Designing a minibinder against a DUF2493 domain-containing protein

The target is a DUF2493 domain-containing protein.

Target sequence: MRILICAGRHYADTKKSRQVLDAYHRLRPVQVLIHGGNQFLGSDIEEWAREIGIDVVRYPPNWQRHGKQAERQRNHFMLTDSHPDVVIALPGGDDTSELVCQARASGISVLTVEN

Starting binder: MRLARYEARAGRFILYYSDGDPDDPDPAFQVEVERASDEPARMRLADGSEILIDPRRQRVEVVR

A model of the two together, with the target as the first chain:
Amino acid sequence: MRILICAGRHYADTKKSRQVLDAYHRLRPVQVLIHGGNQFLGSDIEEWAREIGIDVVRYPPNWQRHGKQAERQRNHFMLTDSHPDVVIALPGGDDTSELVCQARASGISVLTVEN
Amino acid sequence: MRLARYEARAGRFILYYSDGDPDDPDPAFQVEVERASDEPARMRLADGSEILIDPRRQRVEVVR
């Protein structure tokens, strides 16, 4: 499975995020972790990926090029370029909601996680 | 959106993409790839082309 993880920029429940990742990986073995790279929990989920021996692909926003639309532009490119099998959405704000909306519109499965 | 250049060190790769804007030659996006294995892997790009990422050779090659 190629999984795309998104969360609010300041979402910090690393215990919950690891529980979700472990449960999903047990059910559907993961080969690639994809994420935007501008969230607080990013380093912990990358460490999780290294522990289980899977690839990491990071899509940082380009604020200098795209300004206020940097996260929206990154989300569109990331969904197109990374070919995720599923988006796992942890709690977040407008950026997370926008990514989920784009994923569903493109026919990509979304798994939403509650607090 | 086209792969314009790359950087490679060990199992880490940075892929730089251009949107072809002549007024802004800097890359539009960068994608950072960390391979868990030293074996080659294929990636499909947004423009439909494929690349081969080869950690042992420290290279990224366009396949199509």

The structures and binding effects described here, however plausible, are computed predictions and have not been measured.

The first variant, Arg12→Glu/Gln30→Thr/Arg35→Lys, is predicted to leave the binder about as potent as the start. Glu12 removes a positive charge that sits near the target's Arg50 and Arg58, Lys35 keeps the salt bridge to the target's Asp55, and Thr30 only grazes the surface, as glutamine does. Any relief from repulsion may be offset by the binder's Ala46 losing contact with the target's Asp81. The starting design stays.

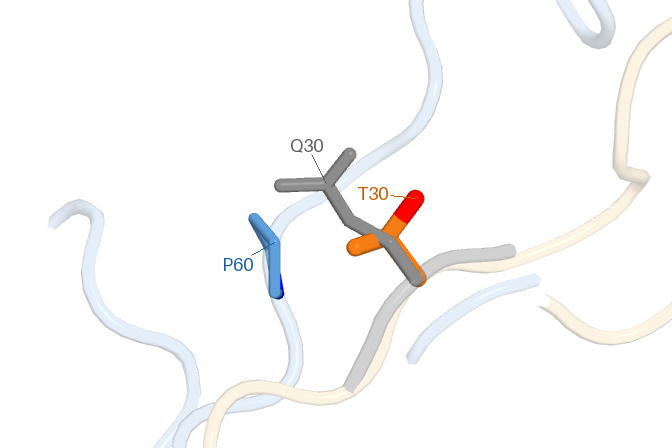
Gln30→Thr near the target's Pro60, with the old side chain in gray, the new one in orange and the target in blue. In every panel, a dashed line is a polar contact in that particular model; the discussion ignores those that don't recur across predictions.

For Met1→Tyr/Asp19→Gln, the prediction is weaker binding than the start. Tyr1 rests against the target's Phe77 just as methionine does. Neutral Gln19, however, gives up a salt bridge to the target's Arg65, and the binder's Asp24 stops packing against that arginine. The loosened loop is the likelier cause, and neither swap is kept.

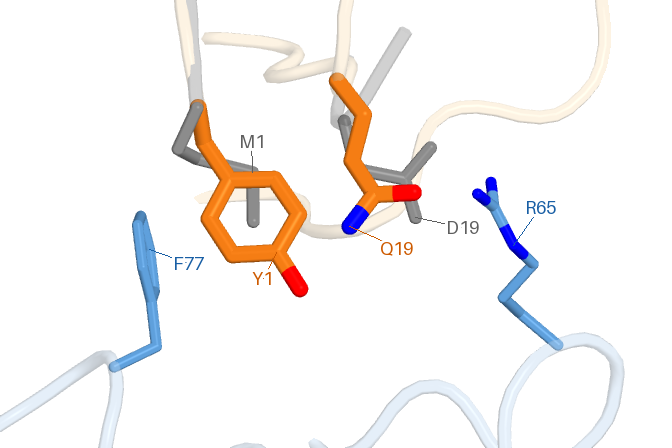
Met1→Tyr/Asp19→Gln with the target's Arg65 and Phe77.

The Arg12→Leu/Asp21→Asn/Pro27→Ala variant is modelled as about as good a binder as the start. Ala27 keeps the hydrogen bond to the target's Asn62, which runs through the binder's backbone, and Asn21 loses only a glancing contact with the target's Arg65. Removing the positive charge at binder position 12 again brings no evident gain, so the start stands.

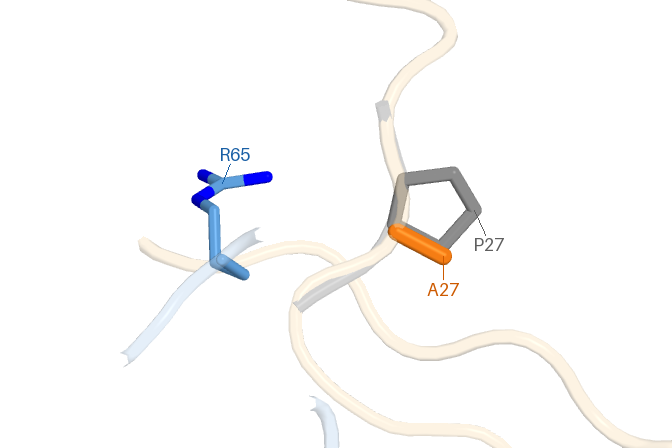
Pro27→Ala beside the target's Arg65.

Next the binder is changed by Asp26→Glu/Ala36→Ser, with no net effect on predicted binding. Glu26 preserves a backbone hydrogen bond to the target's Arg65. Ser36 keeps alanine's contacts and adds hydrogen bonds to the target's Asp55 and the backbone of its Gly53. Such bonds may only repay the cost of taking a hydroxyl out of water. These swaps are left behind.

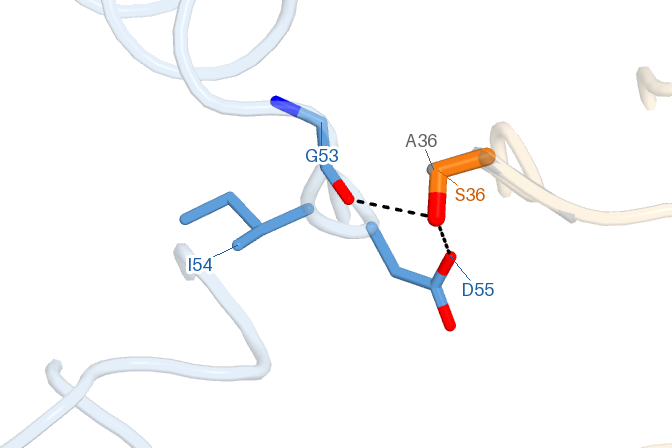
Ala36→Ser with the target's Gly53, Ile54 and Asp55.

The Ala10→Gly/Glu32→Asp variant looks, in the predictions, like a better binder than the start. Position 10 lies in a binder loop with no lasting target contact. Position 32 lies in the binder's third strand, where either acid pairs backbone to backbone with the target's Arg58, packs against it and forms a salt bridge. The unchanged contacts do not explain the gain. Both swaps carry forward in the best design so far.

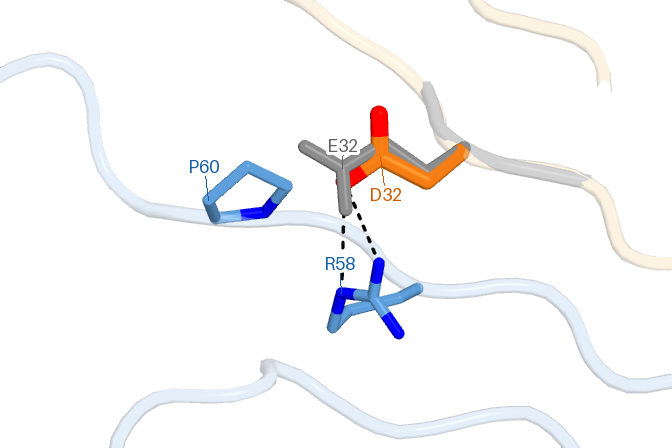
Glu32→Asp with the target's Arg58 and Pro60.

Phe29→Val/Asp32→Glu is expected to make the binder less potent than the best design so far. The binder's Phe29, also in the third strand, nestles among the target's His66, Gln73, Arg74 and Phe77. The smaller valine reaches only Phe77, and the binder's Val31 loses touch with that ring. Lost packing is a plausible cause, though the return to Glu32 may contribute.

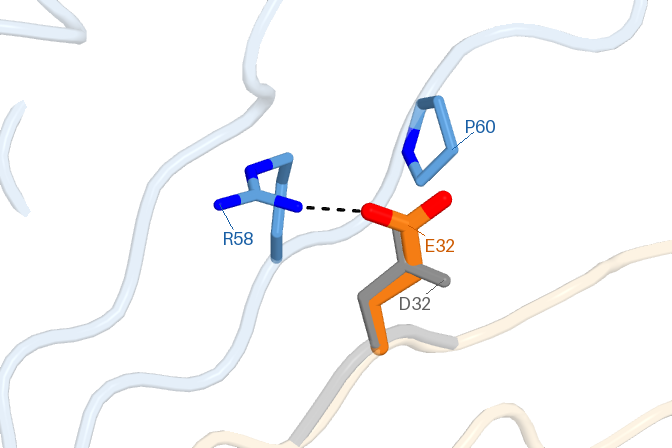
Asp32→Glu beside the target's Arg58 and Pro60.

The computed result for Phe29→Lys/Glu34→Phe/Arg44→Tyr is impaired binding. Lys29 keeps much of the ring's packing but loses the target's Arg74, whose charge it shares. Phe34 retains backbone pairing with the target's Val56 while trading a salt bridge to Arg50 for packing against Val56 and Arg58. Tyr44 holds the target's His83 as before, so suspicion falls on binder positions 29 and 34.

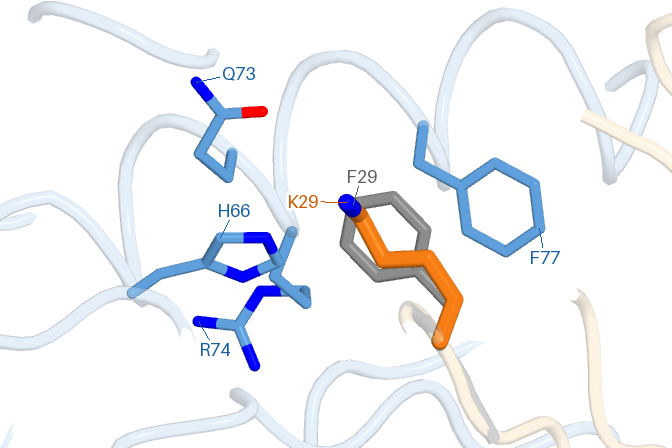
Phe29→Lys among the target's His66, Gln73, Arg74 and Phe77.

Against this target, Gln30→Phe/Asp32→Pro/Glu34→Lys is predicted to be a far worse binder than the best design so far. It cannot be placed reliably on the target, so its contacts are unknown. Chemistry offers suspects: proline lacks the amide hydrogen used in strand pairing and removes the acid facing the target's Arg58, while Lys34 would put a positive charge by the target's Arg50.

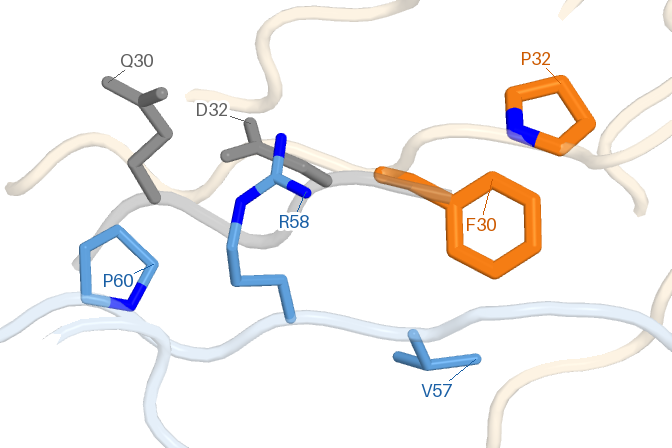
Gln30→Phe/Asp32→Pro overlaid on the earlier design's pose, with the target's Val57, Arg58 and Pro60.

The binder is changed by Val31→Leu/Arg35→Tyr, and what follows is a large drop in predicted binding. Leu31 keeps the target's Tyr59 but loses Phe77, and Tyr35 touches the target's Asp55 without a salt bridge. Elsewhere, the binder's Phe29 parts from the target's Arg74, and the binder's Arg44 from the target's His83. These wider losses suggest that leucine shifts how the binder sits, although the missing charge may matter too.

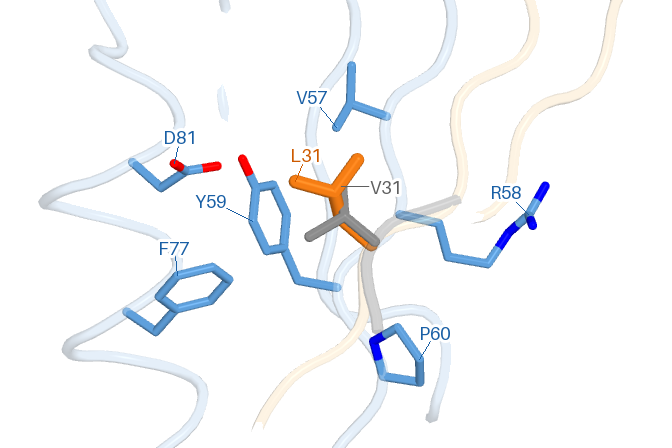
Val31→Leu with the target's Val57, Arg58, Tyr59, Pro60, Phe77 and Asp81.

As modelled, Val31→Tyr/Asp32→Gly looks like a far worse binder than the best design so far. Tyr31 keeps valine's partners and adds the target's Val57, while Gly32 retains only the backbone bond to the target's Arg58. Packing against the target's Arg74 and His83 is lost again. The bigger ring may wedge the surfaces apart, and flexible glycine tends to weaken a strand.

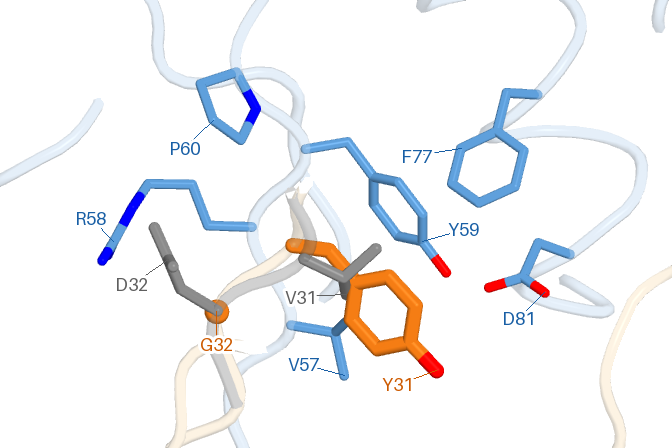
Val31→Tyr/Asp32→Gly with the target's Val57, Arg58, Tyr59, Pro60, Phe77 and Asp81.

Asp19→Glu/Ala28→Glu/Phe29→Ser is predicted to render the binder less potent than the best design so far. Glu19 loses the salt bridge to the target's Arg65, but Glu28 supplies a new one and also contacts the target's His66. Ser29 hydrogen-bonds to the target's Gln73 yet packs only against Phe77. The new polar contacts apparently cannot make up for the lost ring and the change in the loop.

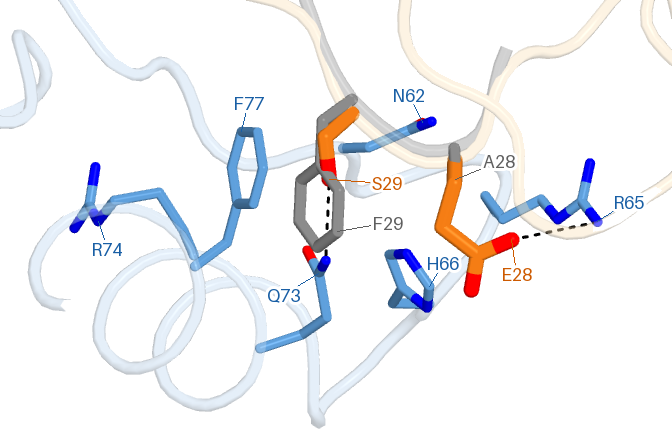
Ala28→Glu/Phe29→Ser with the target's Asn62, Arg65, His66, Gln73, Arg74 and Phe77.

For Gln30→Tyr/Val31→Trp/Asp32→Trp, the prediction is severely impaired binding. Tyr30 gains packing with the target's Pro60 and Asn62, and Trp31 reaches its Val57 and hydrogen-bonds to its Asp81. But Trp32 forfeits the salt bridge to the target's Arg58, and the binder's Phe29 and Ala46 lose the target's Arg74 and Thr80, respectively. Bulky side chains seem to buy local contacts at the expense of the overall fit.

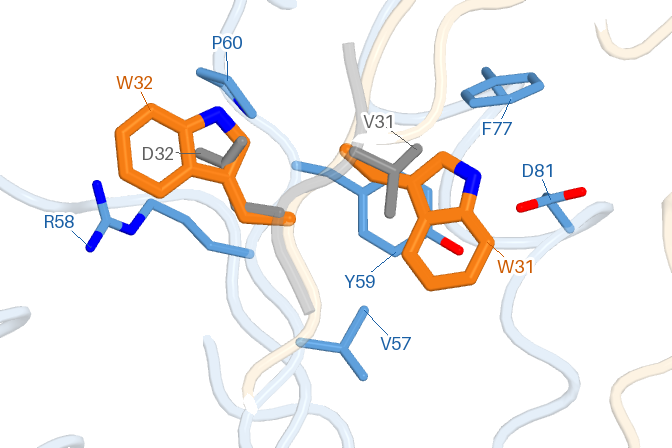
Val31→Trp/Asp32→Trp with the target's Val57, Arg58, Tyr59, Pro60, Phe77 and Asp81.

The Asp19→Tyr/Asp32→Trp/Arg44→Ser variant is computed to bind about as well as the best design so far, which stays in place. Salt bridges give way to other contacts: Tyr19 lies against the target's Arg65 and hydrogen-bonds to its His66, while Trp32 keeps the strand pairing and leans on the target's Pro60. Ser44 still touches the target's His83, without the backbone bond. Gains and losses may cancel, and the tolerance of Trp32 here points to Trp31 or Tyr30 as the previous variant's main problem.

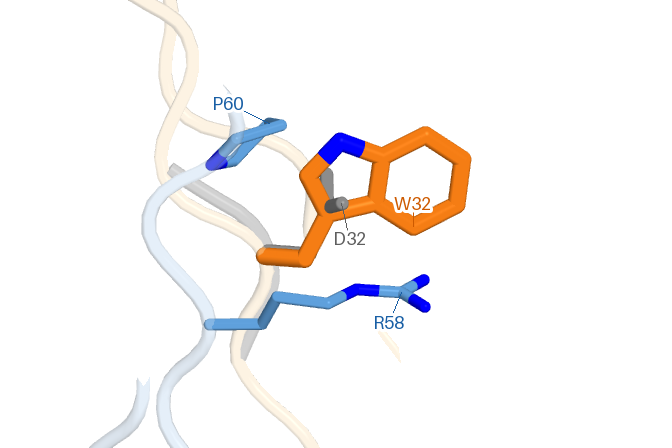
Asp32→Trp with the target's Arg58 and Pro60.

With Phe29→Asp/Asp32→Glu/Ala46→Pro, what follows is a steep fall in predicted binding. Asp29 keeps only the target's Phe77 and brings a charge to a site that seems to prefer a nonpolar ring. Pro46 packs against the target's Phe77 and Asp81 but loses the backbone hydrogen bond to Asp81, plausibly for want of an amide hydrogen. The binder's Arg44 also stops packing against the target's His83, while Glu32 makes the same contacts as aspartate.

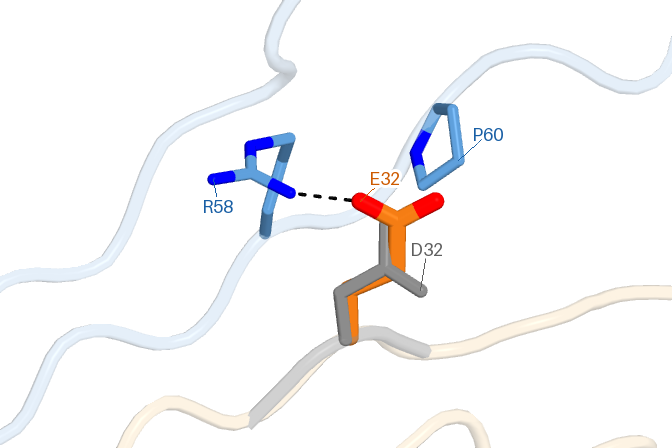
Asp32→Glu with the target's Arg58 and Pro60.

The Ala8→Ser/Asp32→Glu variant looks like a weaker binder than the best design so far in the predictions. Binder position 8, in the first strand, has no stable target contact either way, and Glu32 keeps every interaction with the target's Arg58, so the contacts offer no explanation. The result fits a preference for the shorter acid, though Ser8 could be affecting the binder's own fold.

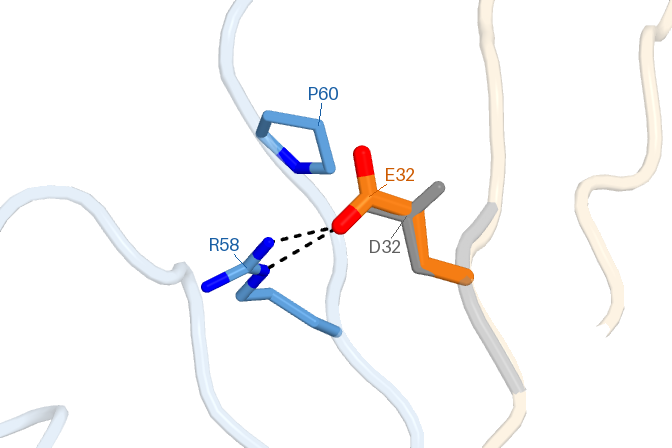
Asp32→Glu next to the target's Arg58 and Pro60.

Gln30→Glu/Met43→Tyr/Ser49→Thr is predicted to make the binder more potent than the best design so far. In the binder's fourth strand, Met43 has no lasting target contact, whereas Tyr43 lays its ring against the target's Val57 and hydrogen-bonds to its Asp55. New hydrogen bonds also link the binder's Tyr17 to the target's Asp81, and the binder's Leu45 backbone to the target's His83. Glu30 only brushes the target and Thr49 makes no steady contact, so Tyr43 is the likeliest contributor, though it is never tested alone. All three swaps are kept.

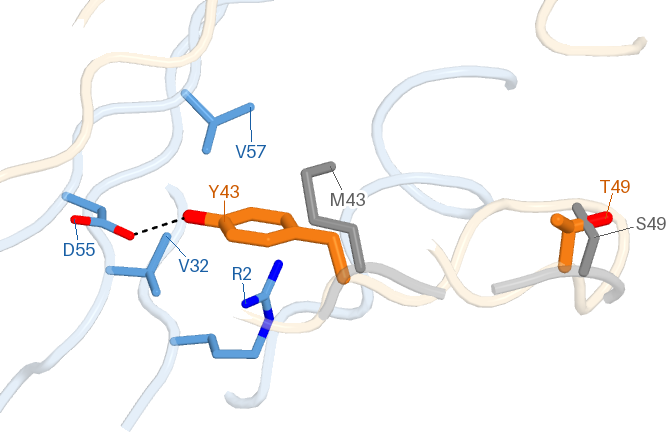
Met43→Tyr/Ser49→Thr with the target's Arg2, Val32, Asp55 and Val57.

The best design overall carries Ala10→Gly/Gln30→Glu/Glu32→Asp/Met43→Tyr/Ser49→Thr. It is predicted to bind far better than the start, and its interface is modelled with confidence.

Final binder: MRLARYEARGGRFILYYSDGDPDDPDPAFEVDVERASDEPARYRLADGTEILIDPRRQRVEVVR

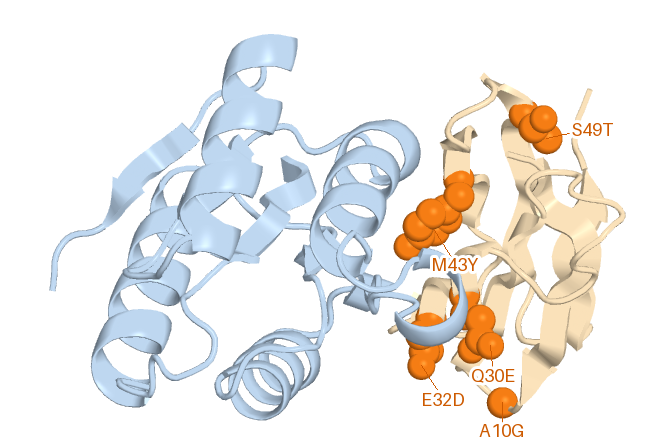
The whole final complex, with the target in pale blue, the binder in pale orange and the side chains that differ from the start as orange spheres.

The predictions favor a binder whose third strand pairs with the target's Val56 and Arg58 through the backbone at binder positions 34 and 32. The preferred side chains there are acidic, with Asp32 facing the target's Arg58 and Glu34 facing its Arg50. Alongside them, the binder does best with the ring of Phe29 among the target's His66, Gln73, Arg74 and Phe77, and a compact Val31 against the target's Tyr59 and Phe77.

Around that core, the favored binder offers Asp19 and Asp24 to the target's Arg65, a positive residue at position 35 to the target's Asp55, and Tyr43 to the target's Asp55 and Val57. The binder's Tyr17 and its backbone from Arg44 to Ala46 secure the target's Asp81 and His83. The changes to avoid, each seen only alongside other swaps, are small or charged residues at binder position 29, side chains larger than valine at 31, proline or glycine at 32, loss of the acid at 34, and proline at 46. Added contacts look most useful when they leave the strand pairing and the packing around Phe29 intact.